Student: The target is a Bacillota redox protein of the C_GCAxxG_C_C family: MDDMALEARSRAGNKFKDGLNCSESILHAFNEMMNNPLNPESLKMATGFGGGLGHAGCMCGALTGSVMILGLLKGRLDPTQSREPGYDAAHDFHDRFSNENGGTCCRVLNPHEFDSPEHLRRCLKLTGGTAKLLMEFIQEKDLVDSEFAWTV

The starting binder is a nanobody, numbered sequentially along its chain: QVQLQESGGGLVQAGGSLRLSCAASGRTSSLYAMGWFRQAPGKEREFVAAVNLIFDSTYYADSVKGRFTISRDNAKNTVFLQMNSLKPEDTAVYYCAGLSSYERLITKELYAYWGKGTQVTVSS

Computed backbone of the complex, before any changes:
């Protein structure tokens, strides 16, 4: 349990240090831990969420990257299926993220100039911390043992 | 805006060691990483090693892991490549490179600044 959350933090942090943005780092780290369910080209979807939508400053890419992962676990493919499981997971995680960090916008969470050393250092901590929080959330909701062959 | 100057290349016997240096000057605060690439005759320039200047993390090509060590001297804006257990296959021109955007550190096309290169020759 603790091992998976620390592994998620480590993987996401290492992706960020390798040059990925906060959203990409979360998506790539969890895709690996879920035994790569995503087509490699689908990973491109995370790029625009970095810097709060390409440096627009909101919403934090660590949060939006996390919601993309929750979409794999609780989302739907067909409008005849209920959207509530996906909405509930996203809303619950949003509130947990906001309570933990004091907000949801990059402008609030990280008031340094984009890509300055200070901004990057804080974004690394936020990214790794959010990956840990997301993994703890996934475990708390009993989502680990479902459809994916999770690795540590 | 950034100038890179390599030094330390030369001729060495297989099994020997060399230490390359790269001094950065100019607007060096704009750099997020510095790295080493090499090009053997008739081959593409390939990644060797890099250091993230924000987080101090280091990266190595599989072919040099355990033999090469990248390090830096922050006070002098200098990056070093310690090359041990050299093989004839390590023979190449070694280029220092500087990354000025926060991007993938192993991707040569993303590096904006390049030195002139220094020859390393490993004889058998």
């Amino acid at each position: 349990m603790d091992d998976m959350a620390l592994e998620a933090r480590s993987r996401a942090g290492n992706k960020f240090k390798d040059g990925l943005n906060c959203s990409e780092s979360i998506l790539h780290a969890f895709n690996e831990m879920m035994n790569n369910p995503l087509n490699p080209e689908s990973l491109k979807m995370a790029t625009g969420f970095g810097g709060g939508l390409g440096h627009a400053g909101c919403m934090c890419g660590a949060l939006t990257g996390s919601v993309m992962i929750l979409g794999l676990l609780k989302g739907r493919l067909d409008p005849t299926q209920s959207r509530e499981p996906g909405y509930d997971a996203a809303h619950d995680f949003h509130d947990r993220f906001s309570n933990e960090n004091g907000g949801t916008c990059c402008r609030v969470l990280n008031p340094h100039e984009f890509d300055s050393p200070e901004h990057l250092r804080r974004c690394l901590k936020l990214t790794g911390g959010t990956a840990k929080l997301l993994m703890e959330f996934i475990q708390e909701k009993d989502l680990v043992d479902s459809e994916f062959a999770w690795t540590v | 805006q950034v100038q890179l100057q390599e030094s330390g290349g030369g001729l060495v016997q297989a099994g020997g060691s060399l230490r390359l240096s790269c001094a950065a000057s100019g607007r060096t605060s704009s750099l997020y990483a510095m790295g080493w690439f090499r090009q053997a005759p008739g081959k593409e320039r390939e990644f060797v090693a890099a250091v993230n200047l924000i987080f101090d993390s280091t990266y190595y090509a599989d072919s040099v892991k355990g033999r090469f060590t990248i390090s830096r001297d922050n006070a002098k804006n200098t990056v070093f490549l310690q090359m041990n257990s050299l093989k004839p296959e390590d023979t190449a021109v070694y280029y220092c490179a500087g990354l000025s955007s926060y991007e993938r550190l192993i991707t040569k096309e993303l590096y904006a600044y390049w030195g002139k290169g220094t020859q390393v020759t490993v004889s058998s």

Where do they meet?

Tutor: At the target's helical residues Asn14, Phe16, Lys17, Asp18, Pro117, Leu120, Arg121 and Leu124, and its loop residues Gly19, Leu20 and Asp115. The nanobody engages them through all three CDR loops. Every structure and outcome here comes from prediction rather than measurement.

Student: Is predicted binding preserved, improved or reduced following Y59F?

Tutor: Preserved. In CDR2, the binder's Tyr59 hydrogen-bonds to the target's Lys17 backbone and packs against Asp18. Phenylalanine keeps only the packing, so that bond seems dispensable. The parent sequence, our best so far, changes only with an improvement.

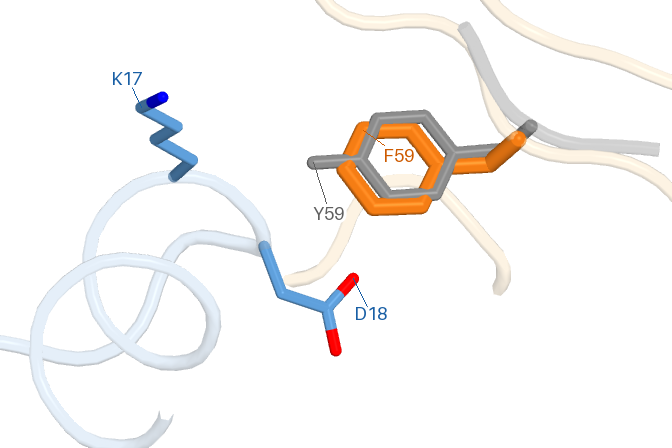
Y59F beside the target's Lys17 and Asp18, with the old side chain gray, the new one orange and target residues blue. The close-ups each come from a single predicted structure, whose polar contacts are dashed; a bond that most other predictions lack is treated as absent in the text.

Student: Does the A33G variant hold on more tightly in the model?

Tutor: Seemingly not; its grip stays similar. Neither alanine nor glycine makes a lasting target contact from this CDR1 position.

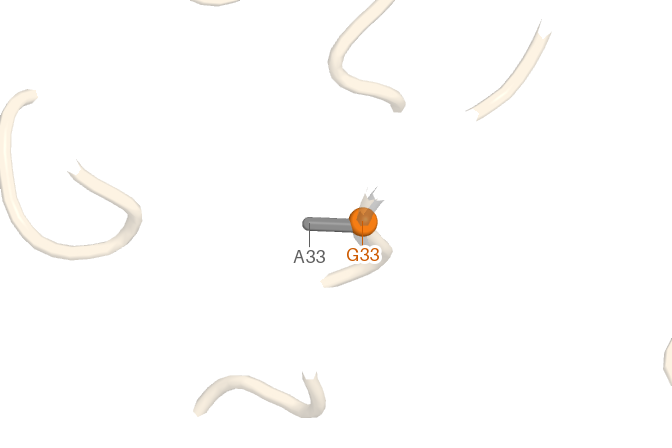
A33G, with no target residue near enough to draw.

Student: Tell me plainly whether E103G helps or harms predicted binding.

Tutor: Neither, really. Glu103 in CDR3 only grazes the target's Asp18 and Gly19, as does glycine.

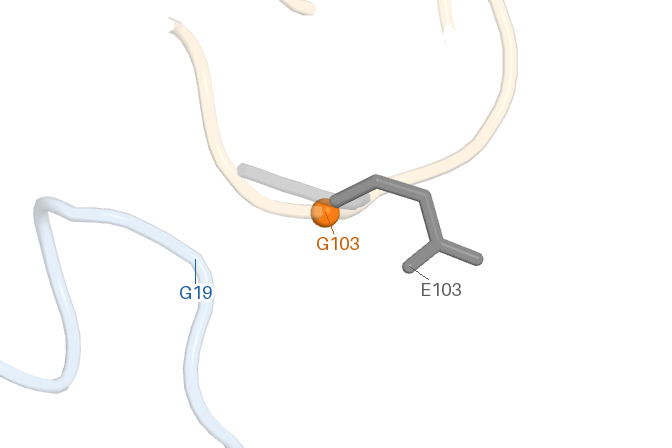
E103G near the target's Gly19.

Student: Would Y102E with R104Y be a step backward?

Tutor: Yes, predicted binding worsens sharply. In CDR3, Tyr102 hydrogen-bonds to the target's Phe16 and Lys17 backbone and rests against Gly19 and Leu120, while Arg104 forms a salt bridge with Asp18. The variant has no reliable docked arrangement, and the blame can't be divided between its mutations.

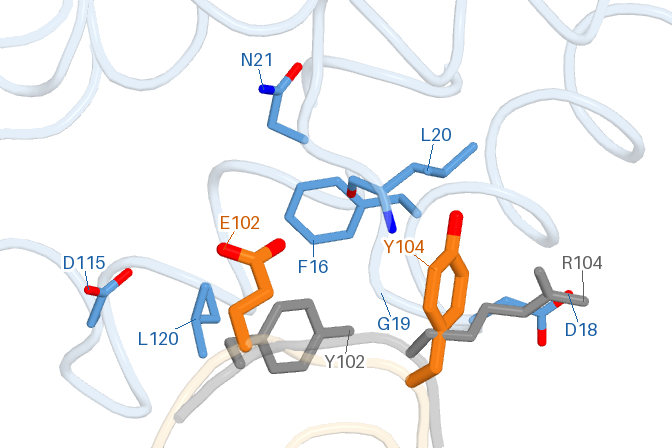
Y102E and R104Y, with target residues including Phe16, Asp18, Gly19 and Leu120.

Student: How does predicted binding change with L105E?

Tutor: It is reduced. Leu105 in CDR3 just brushes the target's Lys17 and Asp18. With glutamate, the binder's placement becomes uncertain, perhaps because Asp18 repels another negative charge.

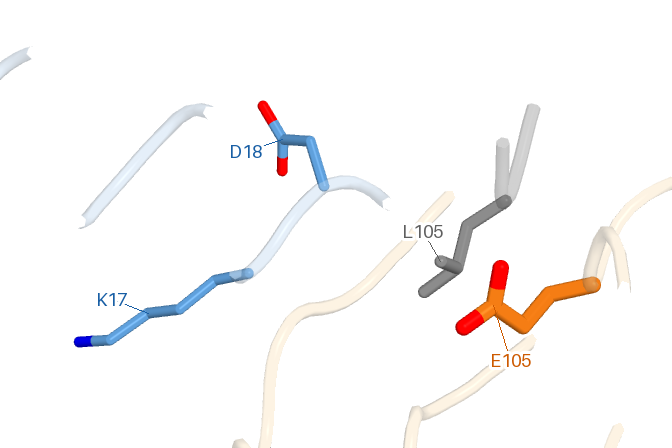
L105E beside the target's Lys17 and Asp18.

Student: Does S57K with L105Q give a tighter modelled hold?

Tutor: Seemingly yes, and this becomes the parent sequence. Ser57 in CDR2 hardly reaches the target's Lys17, whereas lysine forms a salt bridge with Asp18. Gln105 makes only glancing contacts, and the binder's Tyr59 shifts its hydrogen bond from the Lys17 backbone to Asp18. Charge pairing is a plausible contributor, but this round can't separate the mutations.

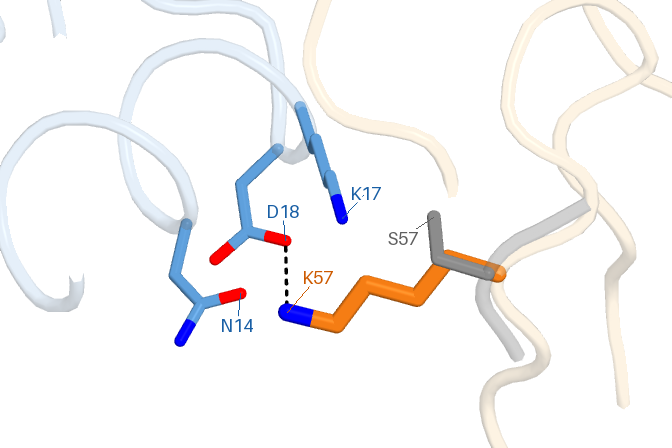
S57K with the target's Asn14, Lys17 and Asp18.

Student: Does Y102G help or harm, by the predictions?

Tutor: It harms, severely, leaving no dependable binding position. Glycine lacks both the ring that packs against the target's Gly19 and Leu120 and the hydroxyl suited to bonding with its backbone. This lone mutation suggests Tyr102 is an anchor.

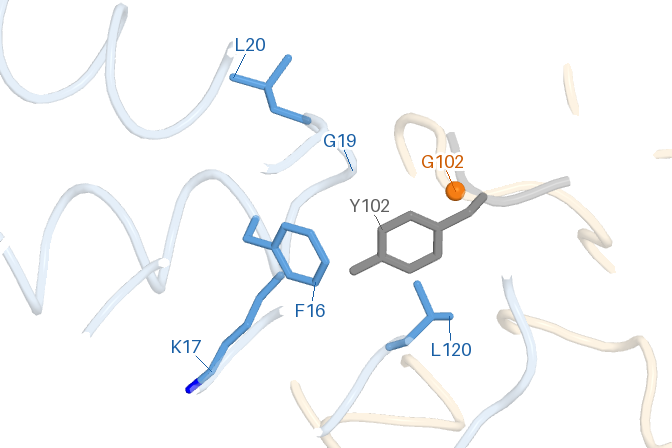
Y102G with the target's Phe16, Lys17, Gly19, Leu20 and Leu120.

Student: Would N52Y with I54W set the binder back?

Tutor: Yes, predicted binding falls steeply. In CDR2, Asn52 hydrogen-bonds to the target's Lys17 backbone, and Ile54 sits against Pro117 and Leu120. The variant finds no convincing fit. Two large rings may crowd the interface, though either could be responsible.

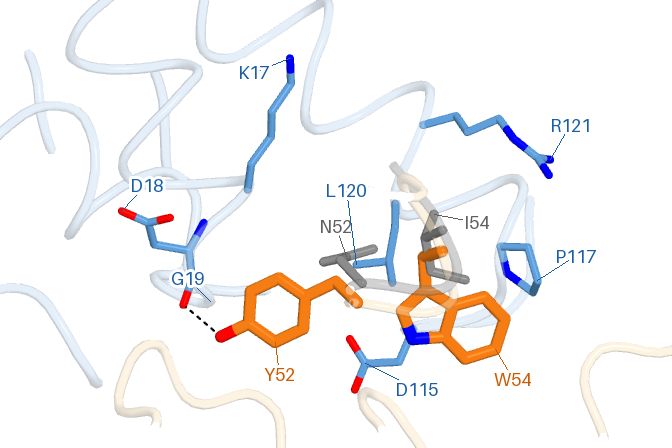
N52Y and I54W, with target residues including Lys17, Pro117 and Leu120.

Student: What happens to predicted binding following R104S?

Tutor: It improves, giving a new parent sequence. Arg104 originally paired with the target's Asp18, but by now only skims it, as does serine. Meanwhile the binder's Gln105 gains a hydrogen bond to the Asp18 backbone. Removing a long, underused side chain may let CDR3 settle.

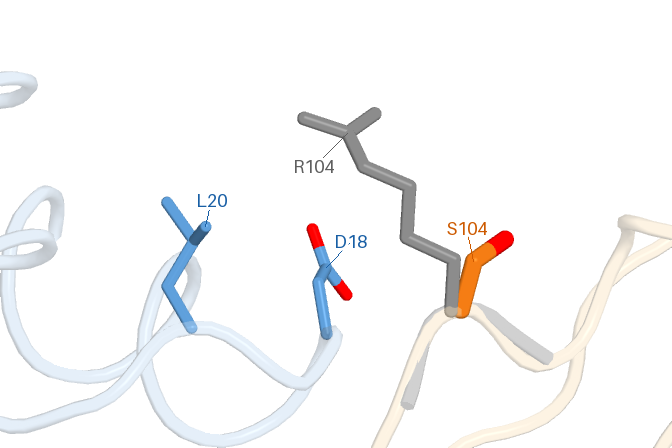
R104S near the target's Asp18 and Leu20.

Student: Is the F55R variant expected to grip more tightly?

Tutor: Seemingly not; its grip loosens greatly, and its docking is uncertain. Phe55 in CDR2 nestles among the target's Phe16, Lys17, Leu120, Arg121 and Leu124. Arginine probably suits this patch poorly, putting positive charge among greasy side chains and beside two basic ones.

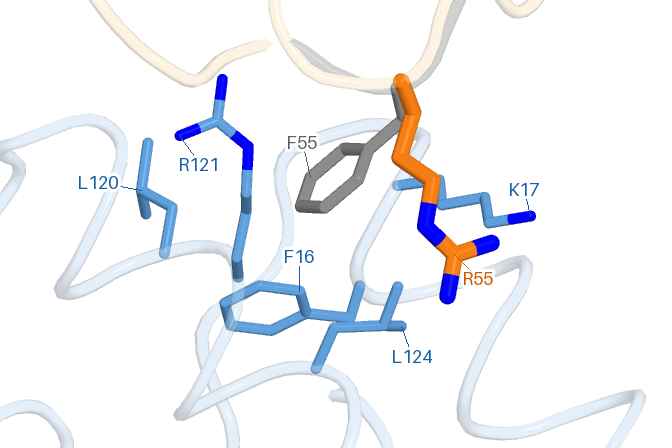
F55R laid onto the earlier design's pose, with the target's Phe16, Lys17, Leu120, Arg121 and Leu124.

Student: Plainly, does Q105L help or harm?

Tutor: It harms predicted binding considerably. Leucine can't make Gln105's hydrogen bond to the target's Asp18 backbone and only brushes Lys17 and Asp18. The binder's Tyr59 regains its bond to the Lys17 backbone, evidently without compensating. So glutamine matters in this parent sequence.

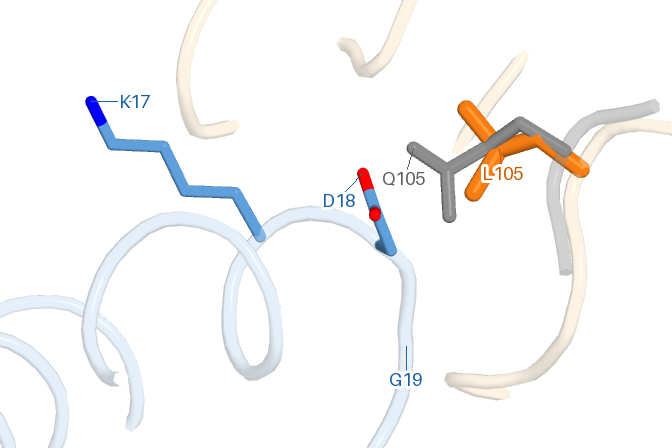
Q105L with the target's Lys17, Asp18 and Gly19.

Student: Would I54G be a step backward?

Tutor: Yes, a large one in the model. Ile54's packing against the target's Pro117 and Leu120 disappears. The binder's Tyr102 gains packing on Phe16 but loses its bond to the Lys17 backbone. Isoleucine likely both covers a hydrophobic surface and steadies the surrounding contacts.

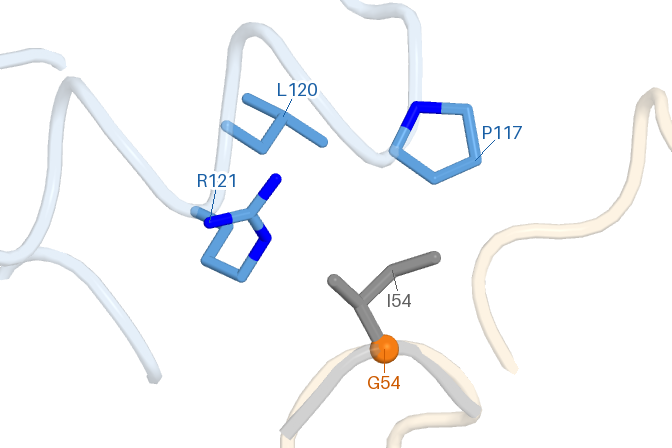
I54G with the target's Pro117, Leu120 and Arg121.

Student: Is predicted binding preserved, improved or reduced following Q105R?

Tutor: Greatly reduced. Where glutamine bonds to the target's Asp18 backbone, arginine bonds to the backbone of both Lys17 and Asp18 and packs against Asp18. The binder's Tyr59 also regains its Lys17 backbone bond. These contacts don't explain the loss, so extra bonds are no guarantee of a better design.

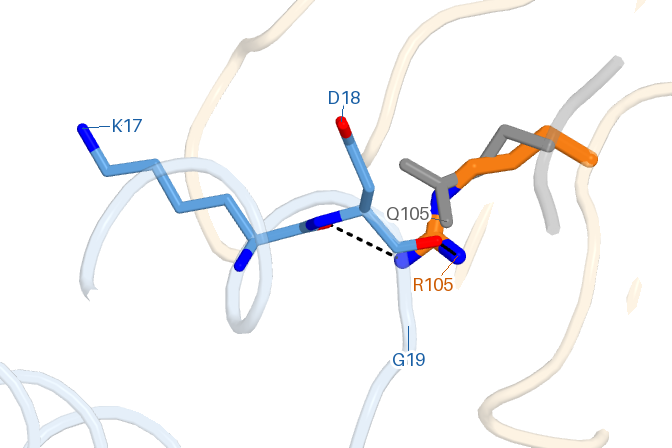
Q105R with the target's Lys17, Asp18 and Gly19.

Student: Does N52G tighten the modelled hold?

Tutor: Seemingly not; it stays about the same. Asn52's bond to the target's Lys17 backbone goes, while the binder's Tyr102 gains packing on Phe16. That bond appears expendable, or the new packing offsets it.

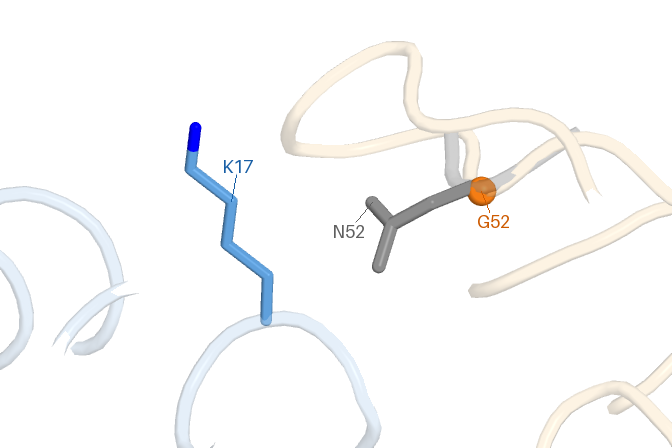
N52G beside the target's Lys17.

Student: Does E103S help or harm predicted binding?

Tutor: It helps, and joins the parent sequence. Both residues merely graze the target's Asp18 and Gly19, so contacts offer no explanation. Removing negative charge can't simply be credited either, since glycine did that without benefit, albeit in an earlier parent sequence.

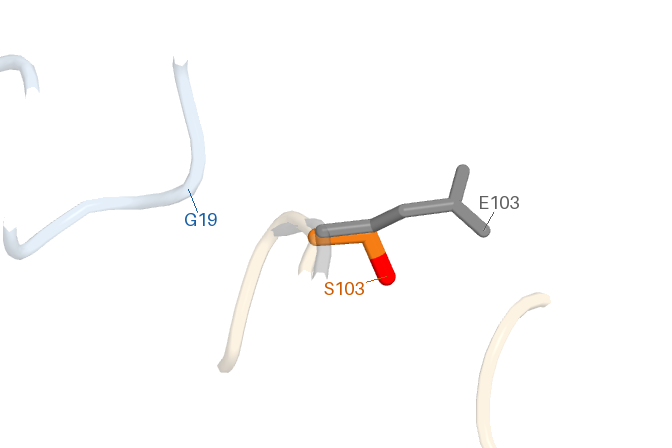
E103S near the target's Gly19.

Student: Would F55Y be a step backward?

Tutor: Yes, predicted binding worsens. Tyrosine keeps the packing against the target's Phe16, Lys17, Leu120 and Leu124 and adds a hydrogen bond to the Leu120 backbone, but loses Arg121. The binder's Asn52 and Tyr102 both lose their bonds to the Lys17 backbone. Accommodating the hydroxyl may nudge the binder out of position.

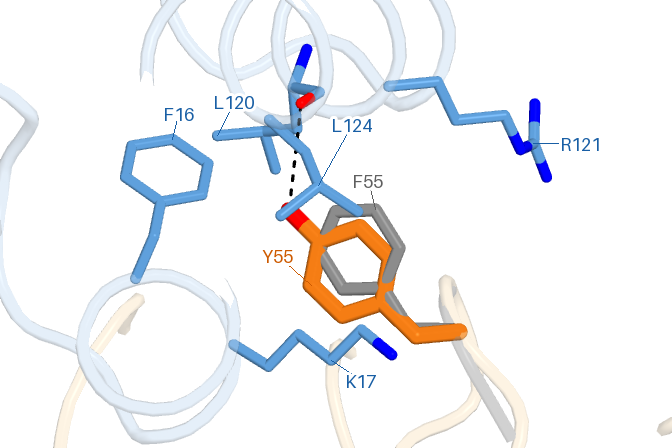
F55Y with the target's Phe16, Lys17, Leu120, Arg121 and Leu124.

Student: Which design comes out best overall?

Tutor: The one carrying S57K, E103S, R104S and L105Q, which has a confidently modelled interface and is predicted to bind far better than the start: QVQLQESGGGLVQAGGSLRLSCAASGRTSSLYAMGWFRQAPGKEREFVAAVNLIFDKTYYADSVKGRFTISRDNAKNTVFLQMNSLKPEDTAVYYCAGLSSYSSQITKELYAYWGKGTQVTVSS

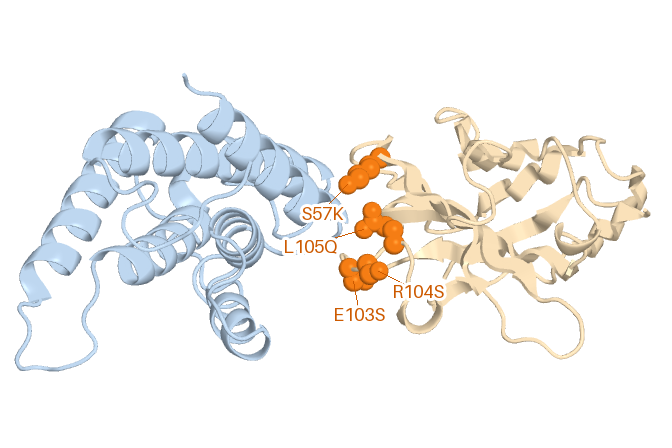
The final complex, with the target pale blue, the binder pale orange and side chains that differ from the start as orange spheres.

Student: So what does this target want from a binder?

Tutor: The predictions favor a hydrophobic core around the target's Leu120, formed by the binder's Ile54, Phe55 and Tyr102. Position 54 suits a branched, nonpolar side chain, 55 an aromatic ring without a hydroxyl, and 102 a tyrosine that both packs and bonds to backbone. The binder's Tyr32 also contacts Leu120 and bonds to the Asp115 backbone, though no round tests it.

Around the target's Lys17 and Asp18, they favor polar partners. The binder's Gln105 supplies a neutral amide and bonds to the backbone of both in the final design. Lys57 and Tyr59 engage Asp18, although lysine's contribution is never isolated. Small serines suit 103 and 104.

They argue against glycine at 54 or 102, arginine or tyrosine at 55, leucine, glutamate or arginine at 105, and large rings at 52 and 54 together.